Biochemist: The target is the chaperone protein Skp from Pseudoalteromonas, and the binder is a 76-residue minibinder.

Target: MNKMIKTTAMTLLATFLMGASASSFAHKVAVVNVQQVFSGSPQASAIKATLEEEFRERRQALEKLQGDIRFEVEKYQRENATMSKAQKEASQKKIQELQKALQEQGQPLQQEMQMRQAQETKKLETVIFDAIAAEGKAGKYDEVKPAGSLLYFNEKSVDNITSKVAERVAKAK

Starting design: DRRRRRLIERARRILRIRRRARRARRRRRRRLARSRGPSGGEVFRFAMAILLEDFEEFFDEIDDLNLLTNVLLAAA

This is the structural model for those sequences.
Amino acid sequence: MNKMIKTTAMTLLATFLMGASASSFAHKVAVVNVQQVFSGSPQASAIKATLEEEFRERRQALEKLQGDIRFEVEKYQRENATMSKAQKEASQKKIQELQKALQEQGQPLQQEMQMRQAQETKKLETVIFDAIAAEGKAGKYDEVKPAGSLLYFNEKSVDNITSKVAERVAKAK
Amino acid sequence: DRRRRRLIERARRILRIRRRARRARRRRRRRLARSRGPSGGEVFRFAMAILLEDFEEFFDEIDDLNLLTNVLLAAA
């Protein structure tokens, strides 16, 4: 009786180990279009709206400076032949002053916008990576690849989880 | 005079070439995004750049205006 139980247990263990070894060669892969997940996310639209509002007043000030510079440049180009020396010098000085103001206000805004863009990109990147990981676990995938990294994949045997990842992203906070 | 007009005309030609090149790059970027997108870690920067293209265009126009203004002031 004890010998029969030990023999059965070792047979079952050997069978289990062979089955486990065989399953280690199975490889389940999904693909995701990360660009499509990002661009379709409500968070991306919210980021754009937030950044537009955050920079609205400073952008409007720069747009006014651009318009003032364009006006003065076009006026000088049209009228310089009839301007006195004093009028030419005054026009050039005004253009220089406007250009200096544009550069002094424009460079900090551009630098701040680049920083804010990088910060918001990283936040949304984390949300998307977490959604991919969660969907990868739910579908029992061994790996999930970005579609852009592949020259070819068989759509019948390789799952495209873009829509499922997008749904998770839309529900994320 | 003739020299000043030549410099300004050359600057405007350079600006037209730059604007055409920027439009072509943006079209290629949008085509890549519609197909499979870029690979690797740059995909989020690529996607954000498309989302915020109007900010990119705004600063590109500032750069172009600065170039034209510098040429006009140097030619004066």

How does the binder sit?

Structural biologist: Its second helix lies along the target's helices, running from target V34 and F38 to target Y76 and Q92. The arginine-rich first helix and the connecting loop make scattered contacts. All structures and outcomes here come from comparing computed models, and none is measured.

Biochemist: What is your verdict on R12M/L51F/I62R in the binder: a help, a hindrance, or neither?

Structural biologist: A predicted hindrance, so the starting design remains our reference. M12 loses the hydrogen bond to target Q77. F51 keeps leucine's contacts with target A44 and K48 and adds S45. R62 stays against target L102 but trades packing on Q66 for a hydrogen bond to Q110. The new contacts apparently fail to offset the losses, though no single edit can be blamed.

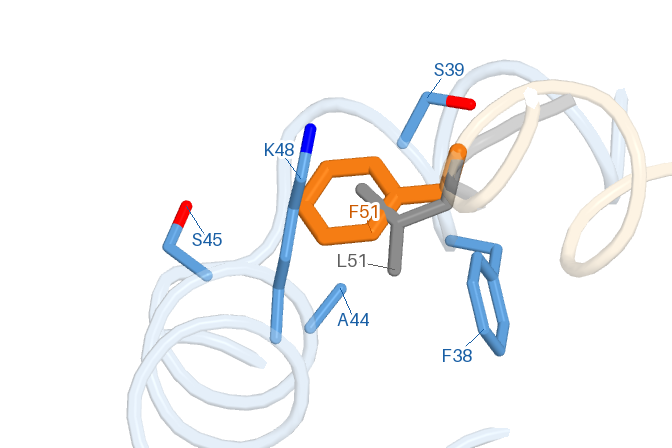
L51F near target A44, S45 and K48, with the old side chain gray, the new one orange and target residues blue. These views use one predicted model apiece and draw its polar contacts as dashes; only those that persist from model to model count as bonds in the text.

Biochemist: Is complex formation favoured or disfavoured by F44K/L51Q/N70Q?

Structural biologist: Disfavoured in the model, and the binder shifts. F44 sits in a largely hydrophobic patch formed by target V34, F38, E125, I128 and F129, whereas K44 finds no lasting contact. Q51 only grazes target K48 and Q117, and Q70 loses the hydrogen bond to target Q99. The cost of burying lysine's charge may contribute.

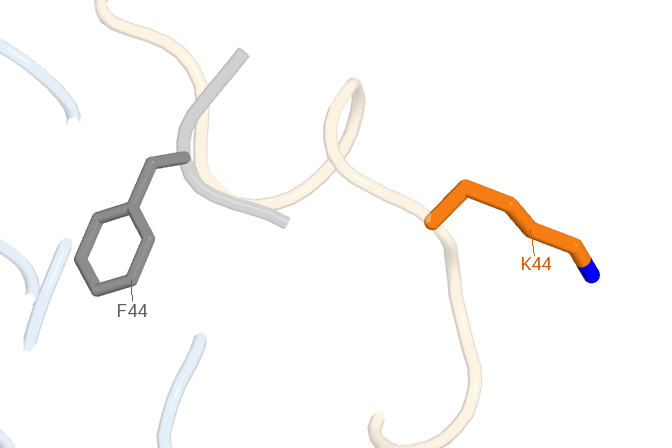
F44K, with the old binder laid onto the new pose.

Biochemist: Does S39Q/F44Y/I50T make the binder stickier?

Structural biologist: No, it is predicted to be less sticky. Y44 hydrogen-bonds to target E125 and still meets V34, but no longer packs against F38, I128 or F129. Its hydroxyl may draw the ring away from that nonpolar surface. Q39 also gives up packing on target S149, and T50 loses a faint contact with target Q35.

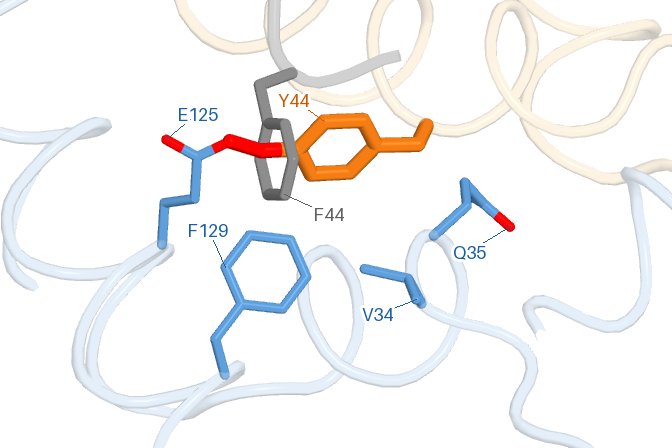
F44Y near target V34, Q35, E125 and F129, with the old binder laid onto the new pose.

Biochemist: Would V43T/F44I/A47S help or hinder binding?

Structural biologist: It is predicted to help, and this mutant becomes the reference. Each new side chain keeps its predecessor's partners: target V34 and Q35 for T43, the hydrophobic patch for I44, and target F38 for S47. Binder A33 and R36 actually lose contacts, so the contacts don't explain the gain. Isoleucine may simply fit the patch more comfortably.

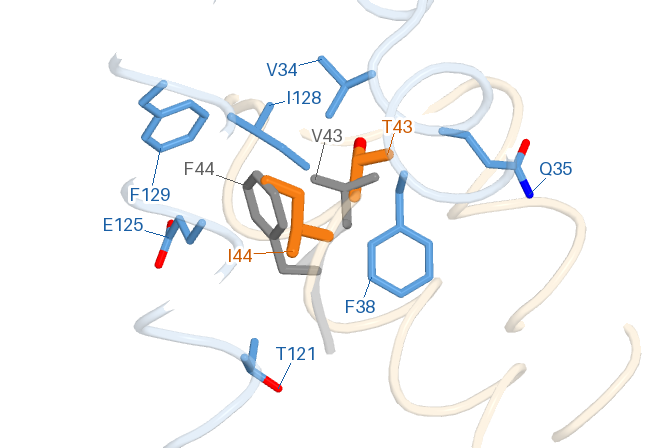
F44I and V43T with target V34, Q35, F38, E125, I128 and F129.

Biochemist: On that background, does R36G/N66L/L72I favour or disfavour the complex?

Structural biologist: The prediction favours it, so these edits also join the reference. Where N66 only brushes target Q99, L102 and Q103, L66 packs against them and makes a backbone hydrogen bond to Q99. Leucine plausibly suits a surface made of another leucine and the carbon stems of glutamines. G36 remains peripheral, I72 keeps target V73 and Q77, and binder S35 gains a backbone hydrogen bond with target S149. The credit may be shared.

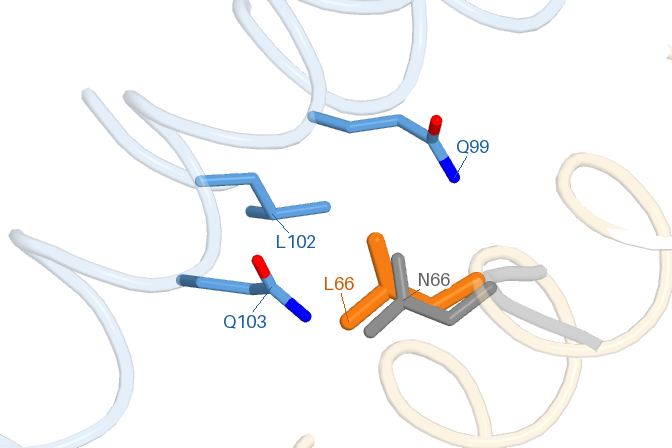
N66L with target Q99, L102 and Q103.

Biochemist: Is the binder any stickier with R34A/G40P/N70D?

Structural biologist: No, about equally sticky by prediction, so the reference stays. P40 rests on target F129 and P146, adding packing that glycine lacks. A34 remains marginal, and D70 preserves the hydrogen bond to target Q99. Losses elsewhere, including binder D54's salt bridge to target R59, may cancel what proline adds.

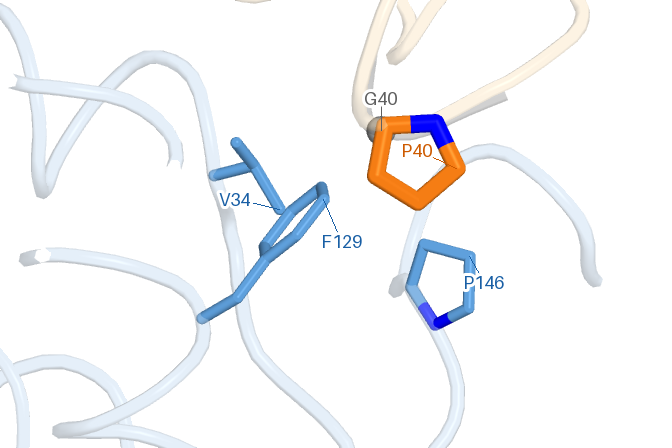
G40P with target V34, F129 and P146.

Biochemist: How would you judge G40S/L52I/F59N: help, hindrance or neither?

Structural biologist: A hindrance, according to the model. S40 gains packing on target V34 and F129. However, I52 keeps target K48 and Q117 while losing target L51 and M113, and N59 makes a backbone hydrogen bond to target Q110 while losing L109. Reduced hydrophobic contact along the middle of the helix is a likely cause.

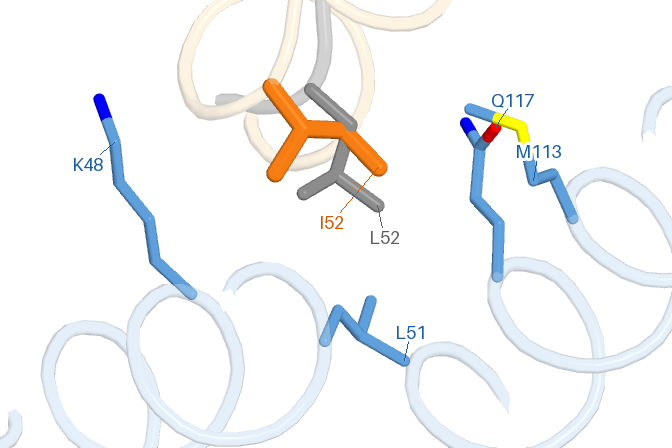
L52I with target K48, L51, M113 and Q117.

Biochemist: Is formation of the complex favoured by F55W/D63S/T69V?

Structural biologist: It is predicted to be essentially unaffected. Binder W55 keeps target F55 and M113, exchanging E52 for R59, so the larger ring seems to be accommodated. Binder position 63 has no steady partner either way, and V69 retains target Q99 but loses V73. The edits are not kept.

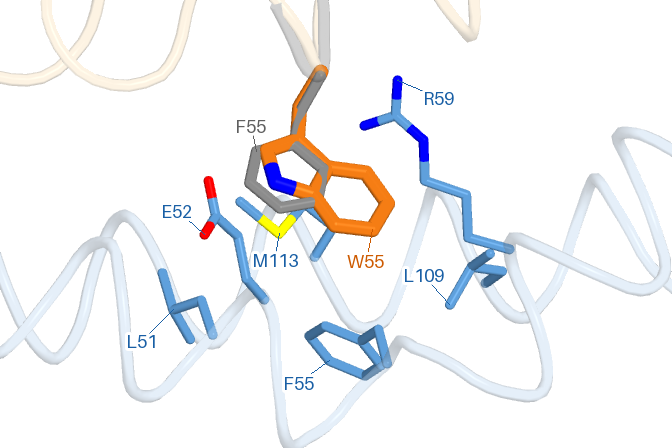
F55W with target E52, F55, R59 and M113.

Biochemist: Does A33E/F58L/L66V give a stickier binder?

Structural biologist: No, the expectation is a less sticky one. E33 still meets target Q35. F58 spans target R59, L62 and E63, while L58 reaches only R59, and V66 merely skims target Q99, L102 and Q103. Both replacements remain hydrophobic, which suggests that reach matters at these sites too.

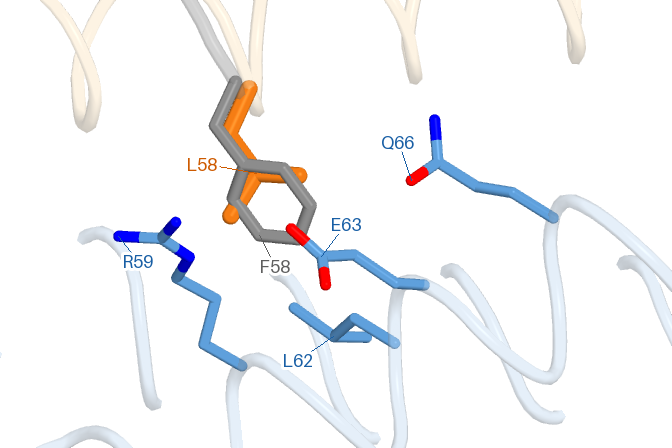
F58L with target R59, L62, E63 and Q66.

Biochemist: And your verdict on G36S/I44T/L66V?

Structural biologist: A large predicted hindrance, with the binder moving on the target. T44 leaves the hydrophobic patch, V66 again makes only glancing contact, and S36 picks up a backbone hydrogen bond to target N160. L66V also appears in the previous, less damaging mutant, so I suspect the small, polar threonine, although it is not isolated here.

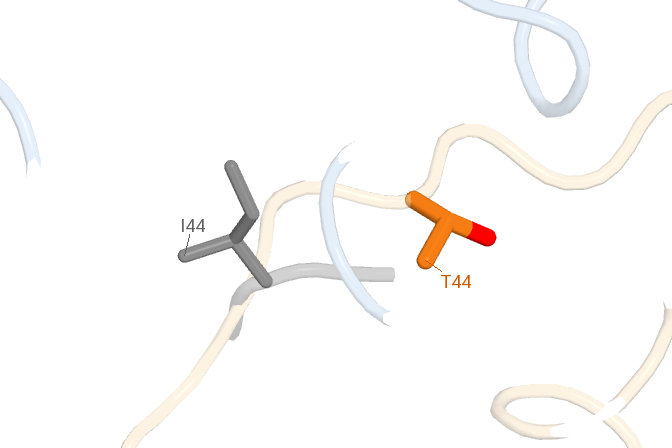
I44T, with the old binder laid onto the new pose.

Biochemist: Is the complex favoured or disfavoured with F55W/E61D/T69V?

Structural biologist: Neither, in the prediction, and the reference stands. W55 again swaps target E52 for R59, and V69 again loses target V73. D61, like the glutamate it replaces, hardly reaches target Q66, so shortening it probably matters little.

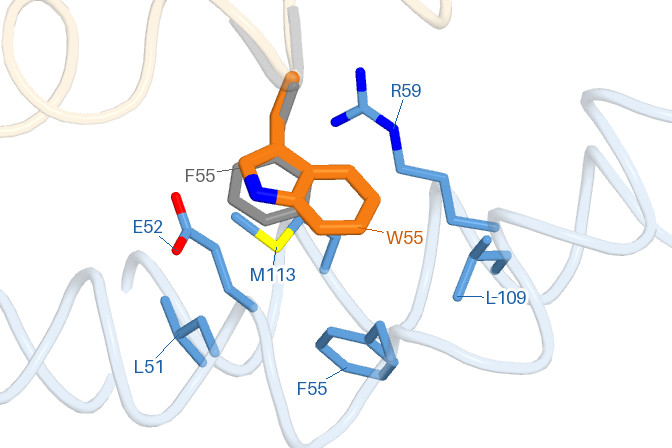
F55W beside target L51, F55, R59 and M113.

Biochemist: Would R34A/G40P/L52F make it stickier?

Structural biologist: No, its computed stickiness is about the same. F52 keeps target K48, L51 and Q117, and gains I47 in place of M113. P40 settles against target V34, F129 and P146, while A34 stays at the margin. Phenylalanine seems to preserve more hydrophobic contact at binder position 52 than isoleucine does, but the mutant is not carried forward.

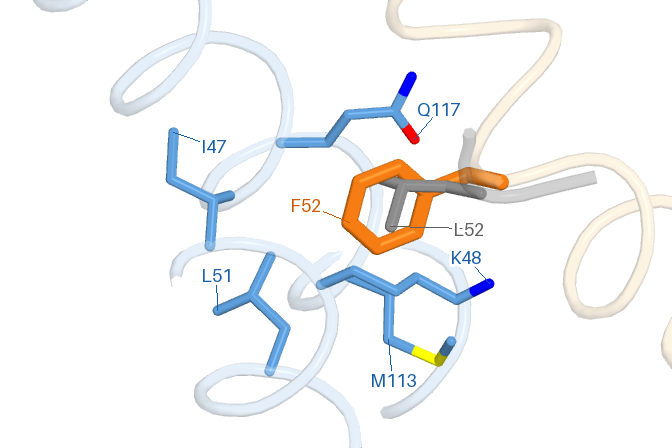
L52F with target I47, K48, L51, M113 and Q117.

Biochemist: Is R4H/I8N/L65H a help, a hindrance, or neither?

Structural biologist: Neither, really, as modelled, so the reference is unchanged. Binder positions 4 and 8 have little contact to lose. H65 keeps leucine's packing on target Q66, I69 and R70 and adds a hydrogen bond to Q66. This partly polar site appears to accept either side chain.

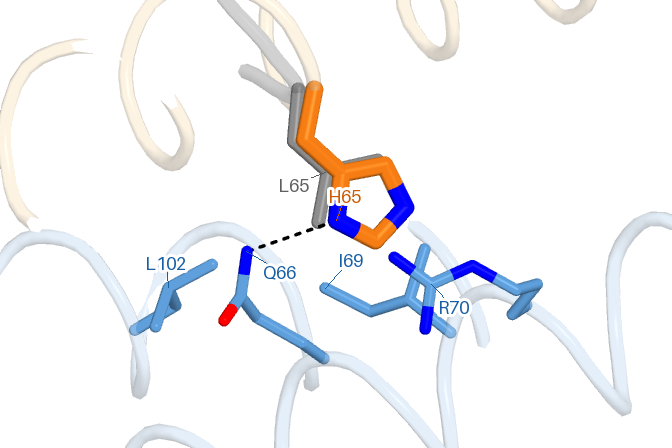
L65H with target Q66, I69 and R70.

Biochemist: Does I8L/F55W/A76L favour complex formation?

Structural biologist: Predicted formation is about the same, and we keep the reference. L8 still only brushes target Q77, W55 makes its familiar exchange of target E52 for R59, and L76 rests on target Y76 as alanine does. The extra bulk brings no evident benefit.

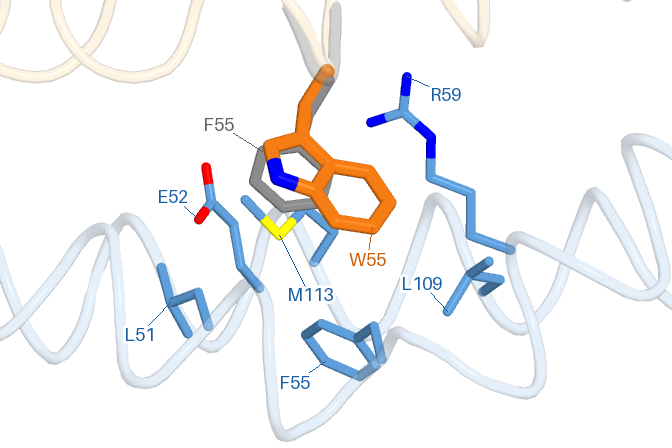
F55W among target E52, F55, R59, L109 and M113.

Biochemist: Does A33M/S47N/L51S make the binder stickier?

Structural biologist: No, less sticky in the prediction. M33 and N47 retain target Q35 and F38, respectively. Binder L51 lies against target F38, A44 and K48, with a backbone hydrogen bond to K48, whereas S51 scarcely reaches K48. Binder M48 also loses target Q117 and E120. Serine is probably too small and polar to replace that leucine.

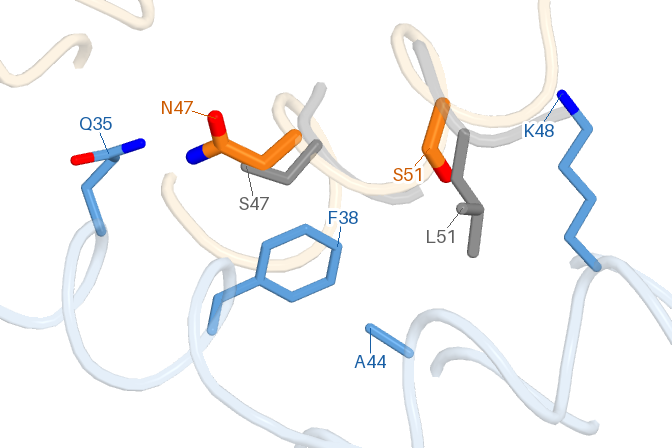
L51S and S47N with target Q35, F38, A44 and K48.

Biochemist: Which design comes out best overall?

Structural biologist: The one carrying V43T/F44I/A47S and R36G/N66L/L72I. It is predicted to bind better than the start, and its interface is modelled with confidence.

Its sequence is: DRRRRRLIERARRILRIRRRARRARRRRRRRLARSGGPSGGETIRFSMAILLEDFEEFFDEIDDLLLLTNVILAAA

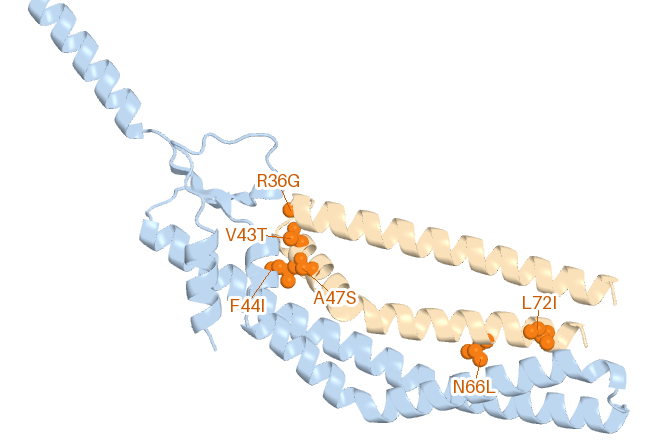
The whole final complex, with the target pale blue, the binder pale orange and side chains that differ from the start as orange spheres.

Biochemist: So what does this target want from a binder?

Structural biologist: The predictions favour a long helix with a well-fitted hydrophobic face, though the edits come in groups, so each preference is an inference. The strongest case is for a nonpolar residue at binder position 44, with isoleucine in the best design, against target V34, F38, I128 and F129. Further along the binder, the favoured designs have methionine at 48, leucine at 51, 52 and 66, phenylalanine at 58 and 59, and isoleucine at 62.

There appears to be room for tryptophan at binder position 55, phenylalanine at 52, histidine at 65 and small polar residues at 43 and 47. The predictions argue against charged or hydroxyl-bearing side chains at 44, polar or bulkier ones at 51, and smaller ones at 58 and 59, as well as isoleucine at 52, arginine at 62 and valine at 66.